Researcher: The target is small ribosomal subunit protein bS16 from the Microgenomates group: MALRIKLSRIGRTNDPKYRIIVAEAKSKRNTKYVDKIGFYDPIPNPHVLTVNSEKLAYWLSKGAQLTEGTSKLLKKHAKATAISA

The starting minibinder is: QSTEDLIDVFEFALVNGGSLTSLVTIVVQFDDLDDFERILKILIKNGSLTTVATDIFKYYAKNDLDNYDAFKEAFIRVRESQ

Predicted starting complex, target first:
């Protein structure tokens, strides 16, 4: 019953790319997931981070928990892109 | 899910162009005066206070009068600290 919002690696060795997915905590480590909510490419500068904020909010309201890695990624991105007044 | 993580998610959704509906959905997971103040400070920092706070007030006025009063108190405190 526990849902996690986590990074799922989809890139080759030396070319890491990640999906941001919602999956059951008990799920096998393969491709089984409940929903895809984003994509993360760490290689470019600036890196590419795409997140569907509506899906993010929805799954959090259903009790999904961010993994530490995902939480840190979102925090870092928010700080780097904060709107100056 | 920790309060700190939810605050970080709110800020992410705000700067990532999330809809008012998604921002309200995150805010309603809080029920503490201190957390409401933190959300309001994030809105001020990002120039979004009036727009987003109005929708949060509309939600609480319709759905949760106890949290409406708490959010109003937080709003007054943050505004007075400016």
């Amino acid at each position: 019953m526990a849902l996690r919002i986590k990074l799922s690696r989809i890139g080759r060795t030396n070319d890491p790319k990640y999906r941001i997915i919602v999956a059951e905590a008990k799920s096998k480590r393969n491709t089984k997931y409940v929903d895809k909510i984003g994509f993360y490419d760490p290689i470019p500068n600036p890196h590419v981070l795409t997140v569907n904020s509506e899906k993010l909010a929805y799954w959090l309201s259903k009790g999904a928990q961010l993994t530490e890695g995902t939480s840190k990624l979102l925090k870092k991105h928010a700080k780097a892109t904060a709107i100056s007044a | 899910q920790s309060t700190e993580d939810l605050i970080d998610v709110f800020e992410f959704a705000l700067v990532n162009g999330g809809s008012l509906t998604s921002l309200v959905t995150i805010v309603v997971q809080f029920d503490d005066l201190d957390d409401f103040e933190r959300i309001l400070k994030i809105l001020i920092k990002n120039g979004s206070l009036t727009t987003v706070a109005t929708d949060i007030f509309k939600y609480y006025a319709k759905n949760d009068l106890d949290n409406y009063d708490a959010f109003k108190e937080a709003f007054i405190r943050v505004r007075e600290s400016q």

Modeller: All structures and effects of substitutions here are computed predictions, not measurements.

Researcher: Do Q1V and N46S make this a weaker binder?

Modeller: Yes, it is predicted to be weaker. The binder's Gln1 and Asn46 hydrogen-bond to the target backbone at Leu66 and Ile83, respectively. Losing those bonds may matter, but the variant cannot be placed reliably. The starting design remains the running best.

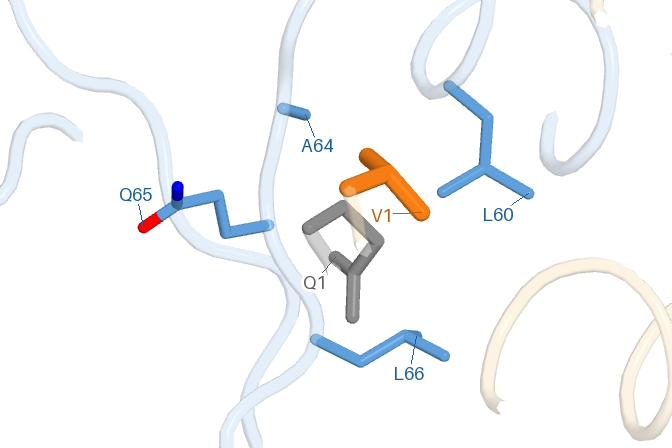
Q1V near target Gln65 and Leu66, with the old side chain gray, the new one orange and target residues blue. Here and below, any dashes link polar atoms that lie close in one sampled model; the text follows the consensus of the predictions, so the two can differ.

Researcher: Does a variant with S22A, T25K and D32K hold on more tightly?

Modeller: Seemingly yes, by prediction, and all three carry forward. In binder helix 2, Ala22 still meets target Glu54, while the longer Lys25 adds target Ser61 to its Ala57 contact. That reach may help, though binder Asn46 loses target Ile83. Position 32 makes no lasting contact either way.

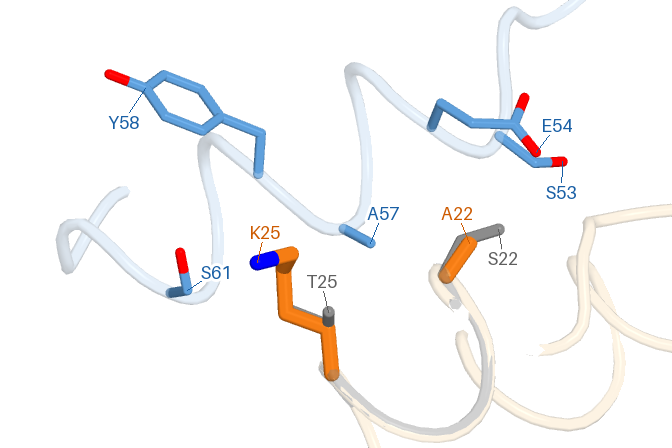
S22A and T25K near target Glu54, Ala57 and Ser61.

Researcher: What is the net effect of V24I, Q29K and N46G?

Modeller: A large predicted gain, giving a new running best. Where binder Gln29 only grazes the target, Lys29 rests against its Leu60 and hydrogen-bonds to that backbone. Binder Gln1 also regains target Leu66. Ile24 and Gly46 make no lasting contacts, but the credit cannot be divided.

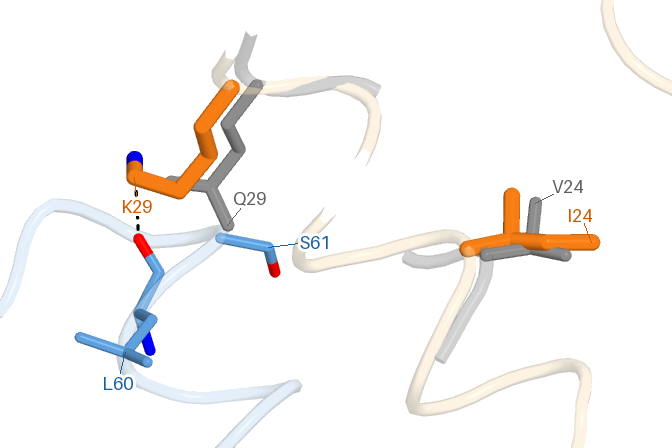
Q29K and V24I with target Leu60 and Ser61.

Researcher: Would you keep V9A with A13L, or drop them?

Modeller: Keep them; predicted binding improves. In binder helix 1, Ala9 gives up most of valine's contact with target Leu56 and Leu60. Leu13, however, covers target Ser53, Leu56 and Ala57, where alanine only brushes Ser53. The pair plausibly moves hydrophobic bulk to where it fits better.

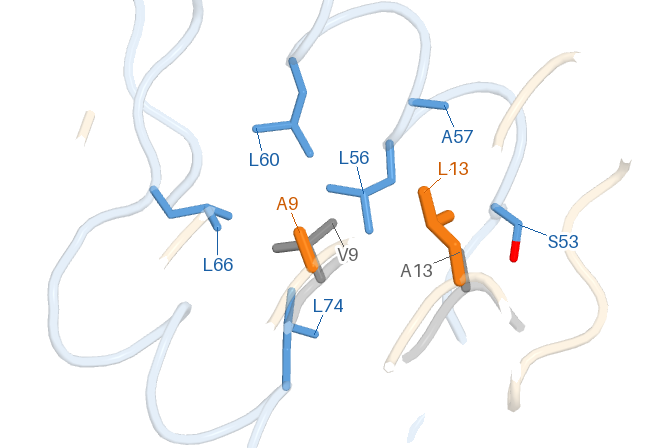
V9A and A13L beside target Ser53, Leu56, Ala57 and Leu60.

Researcher: Might D5G, L43M and T50E weaken the binder?

Modeller: Yes, in the prediction, so we discard them. Binder Asp5 hydrogen-bonds to target Ser71; glycine cannot replace that side chain and tends to loosen helices. Binder Asp8 takes over the bond, but Phe12, Leu13 and Asn16 all lose contacts. Positions 43 and 50 lie outside the interface.

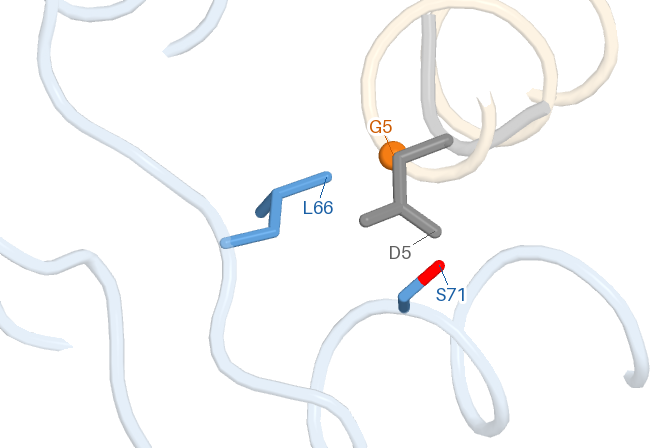
D5G near target Leu66 and Ser71.

Researcher: Do S2P, N16Q and F57L tighten the grip?

Modeller: Seemingly not; the modelled grip loosens, and the running best stands. Binder Gln16 keeps asparagine's hydrogen bonds to target Ser53 and the Val51 backbone, and positions 2 and 57 make no lasting contact. Binder Leu13 loses target Ala57, and Ser19 loses its backbone bond to target Glu54, but the cause is unclear.

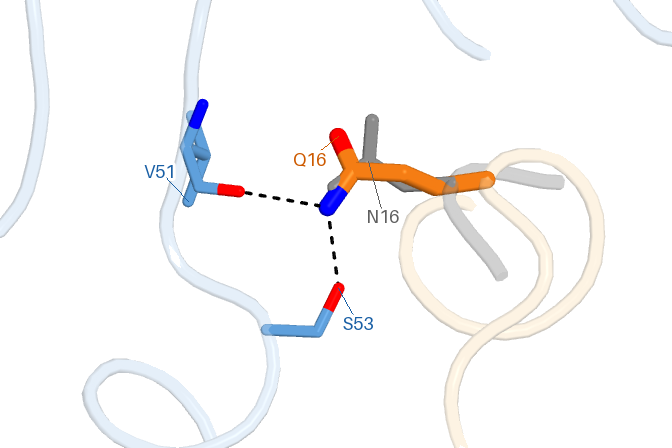
N16Q beside target Val51 and Ser53.

Researcher: What is the net effect of D5G with G46N?

Modeller: A predicted loss, so neither stays. The binder's Ser71 bond again passes from Asp5 to Asp8, while its Phe12 and Leu13 lose target Leu56 and Ala57, respectively. The restored Asn46 finds no partner. The repeated pattern casts suspicion on Gly5.

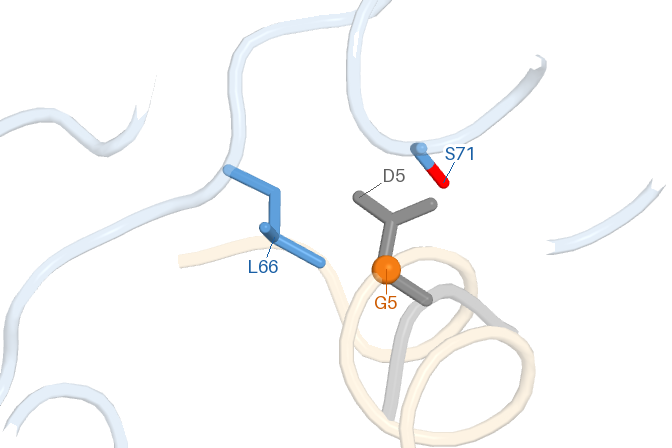
D5G with target Leu66 and Ser71.

Researcher: Keep or drop L13M with K29D?

Modeller: Drop them; predicted binding suffers greatly. Binder Met13 touches the same residues as leucine, and Asp29 meets target Ser61, which Lys29 by now only skims, along with Leu60. Yet binder Asn16 loses both hydrogen bonds. Methionine's flexibility or the charge reversal could be responsible.

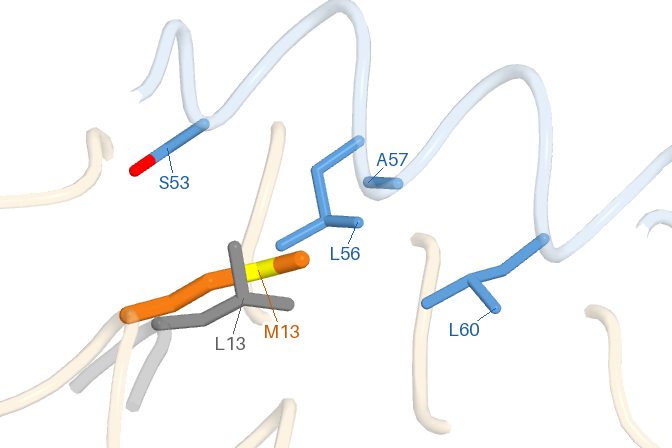
L13M beside target Ser53, Leu56, Ala57 and Leu60.

Researcher: Would L13V, V15S and K29S make it a weaker binder?

Modeller: Yes, much weaker by prediction, so they go. Binder Val13 reaches only target Ser53, probably being too short to span Leu56 and Ala57. Binder Ser15 gains a hydrogen bond to the target's Ala78 backbone but loses Thr81. Binder Ser29 makes only glancing contact, and Asn16 again loses both bonds.

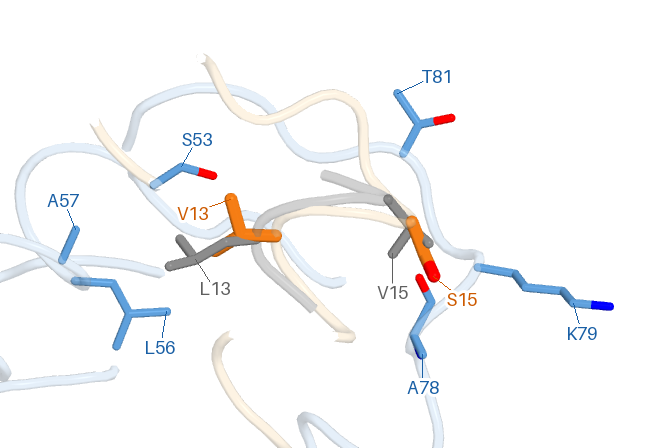
V15S and L13V near target Ser53, Leu56, Ala57, Ala78 and Thr81.

Researcher: Does it hold more tightly with A22S, K25T and K29Q?

Modeller: Seemingly not; the computed grip loosens sharply, so we reject these reversions. Binder Ser22 sits closer to target Ser53 and Glu54, and Gln29 meets target Ser61, but Thr25 falls short of it. Binder Phe12 and Leu13 lose contacts too. The lysines may help seat the helices.

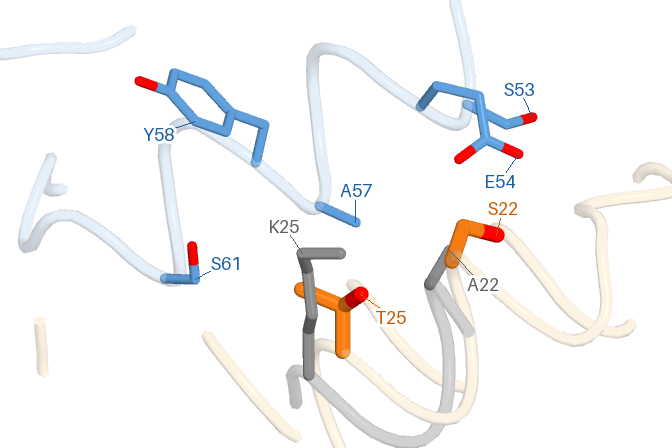
K25T and A22S near target Ser53, Glu54, Ala57 and Ser61.

Researcher: What is the net effect of S2P and D34K?

Modeller: A large predicted loss; the running best is unchanged. Neither original binder residue makes a lasting target contact, and the variant has no dependable placement, so contacts offer no explanation. The earlier Pro2 variant stays docked, which raises suspicion of the charge reversal in helix 3.

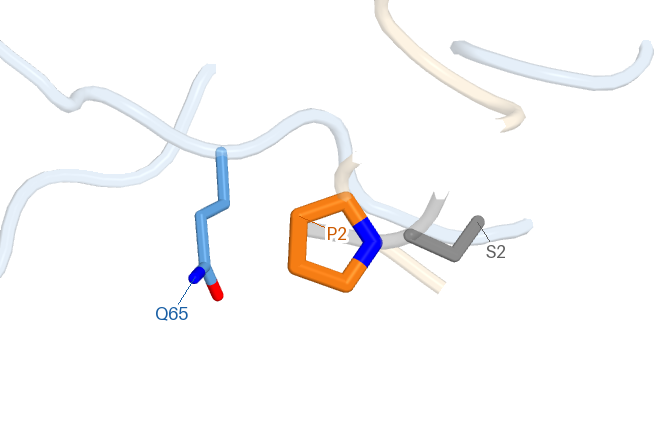
S2P near target Gln65.

Researcher: Would you keep F12V, L13M and A22F?

Modeller: Drop them; predicted binding falls steeply, and no reliable complex emerges. Binder Phe12 nestles among target Leu49, Val51, Leu56, Leu74 and His77, a largely hydrophobic site that valine probably underfills. Binder Met13 and the bulky Phe22, replacing a lightly touching alanine, may also contribute.

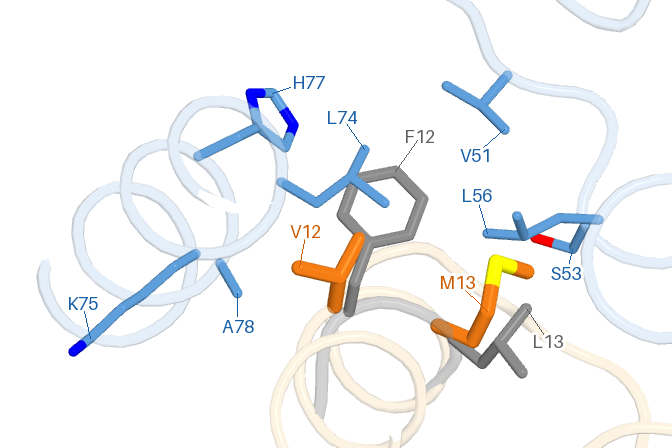
F12V and L13M, with the variant laid onto the earlier design's pose, near target Val51, Leu56, Leu74 and His77.

Researcher: I wonder whether D5G, I26V and K29R weaken the binder.

Modeller: Yes, greatly in the model, so none stays. Binder Arg29 adds hydrogen bonds to the target backbone at Leu60 and Ala64, and Val26 touches target Ala57 instead of Leu60. But the binder loses the bonds from Asp5 and Asn16. New bonds at the edge apparently cannot compensate.

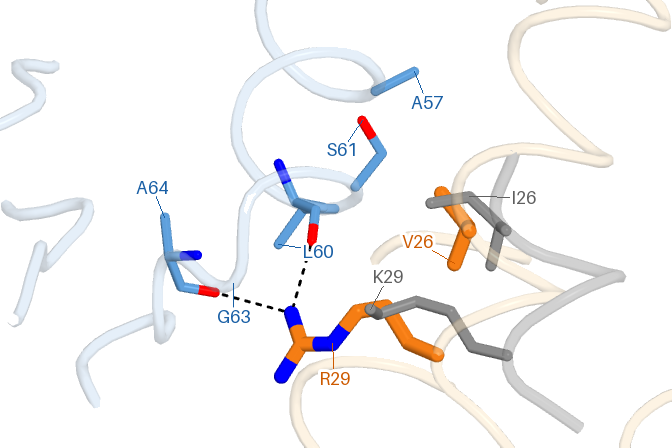
K29R and I26V near target Ala57, Leu60, Gly63 and Ala64.

Researcher: Do F12Y, V15I and K25F give a firmer hold?

Modeller: Seemingly not; the predicted hold is far looser, with no trustworthy arrangement, so we discard them. Binder Tyr12 would bring a hydroxyl into phenylalanine's hydrophobic site. Ile15 and Phe25 could crowd the target at Ala78 and Ala57, respectively. These remain guesses.

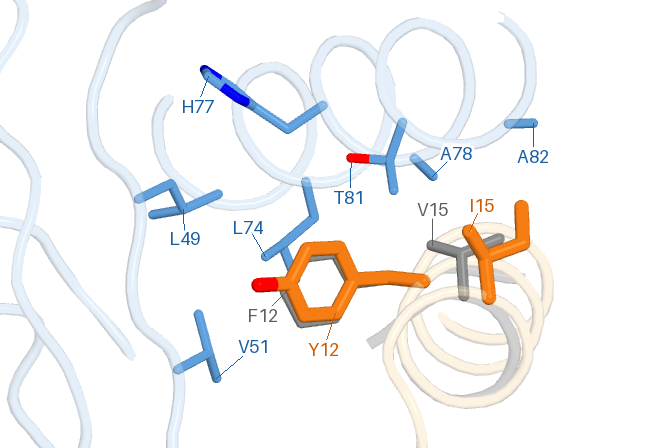
F12Y and V15I near target Leu49, Val51, Leu74, His77, Ala78 and Thr81.

Researcher: What is the net effect of D5G with T21S?

Modeller: A predicted loss, leaving the running best intact. Binder position 21 makes no lasting contact either way. Binder Asp8 again inherits the bond to target Ser71, while Phe12 and Leu13 lose contacts. Every Gly5 variant fares worse, suggesting Asp5 matters, although D5G never appears alone.

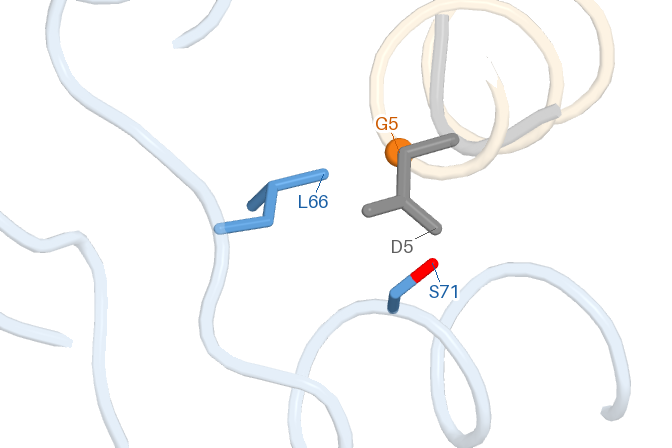
D5G beside target Leu66 and Ser71.

Researcher: Keep or drop Q1R, A9K and F12Y?

Modeller: Drop them; predicted binding suffers badly. The binder docks differently, and none of the new residues holds a target contact. Its Gln1 bond to the target's Ala64 backbone and its Phe12 contacts disappear. Binder Lys9 would put charge beside target Leu60 and Leu66, which, like Tyr12's hydroxyl, may disfavor the original arrangement.

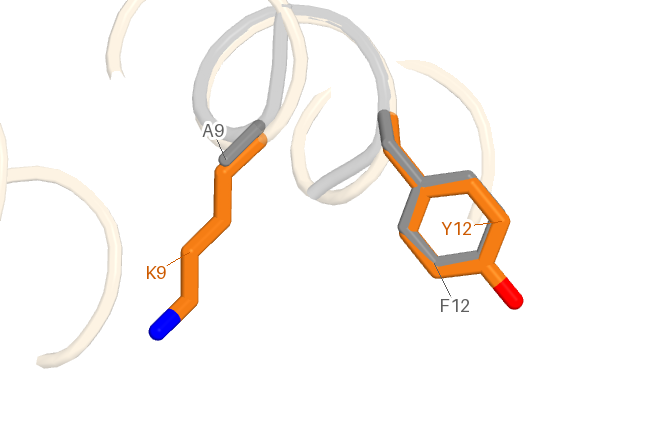
F12Y and A9K, with the old binder laid onto the new pose and no target residue close enough to draw.

Researcher: Which design is best overall?

Modeller: The one from step four, carrying V9A, A13L, S22A, V24I, T25K, Q29K, D32K and N46G, is predicted to bind far better than the start: QSTEDLIDAFEFLLVNGGSLTALIKIVVKFDKLDDFERILKILIKGGSLTTVATDIFKYYAKNDLDNYDAFKEAFIRVRESQ

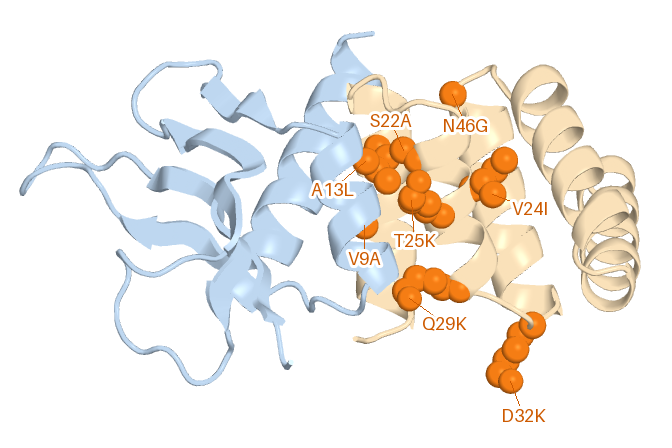
The final complex, with the target pale blue, the binder pale orange and side chains that differ from the start as orange spheres.

Researcher: What does this target want from a binder?

Modeller: The predictions favor a hydrophobic center on binder helix 1: Phe12 in the target's site around Val51, Leu56 and Leu74, Leu13 across its Ser53, Leu56 and Ala57, a small Ala9 alongside, and Val15 against its Ala78 and Thr81.

Around that, they favor hydrogen bonds from binder Gln1, Asp5, Asn16 and Ser19 to target Ala64, Ser71, Val51 and Ser53, and Glu54, respectively. On binder helix 2, they favor long lysines at 25 and 29, with Ile26 against target Leu60.

They disfavor replacing binder Phe12, shortening Leu13, glycine at 5, charge at 9, and gaining peripheral bonds at the center's expense. Because substitutions always come in groups, each single-position preference remains an inference.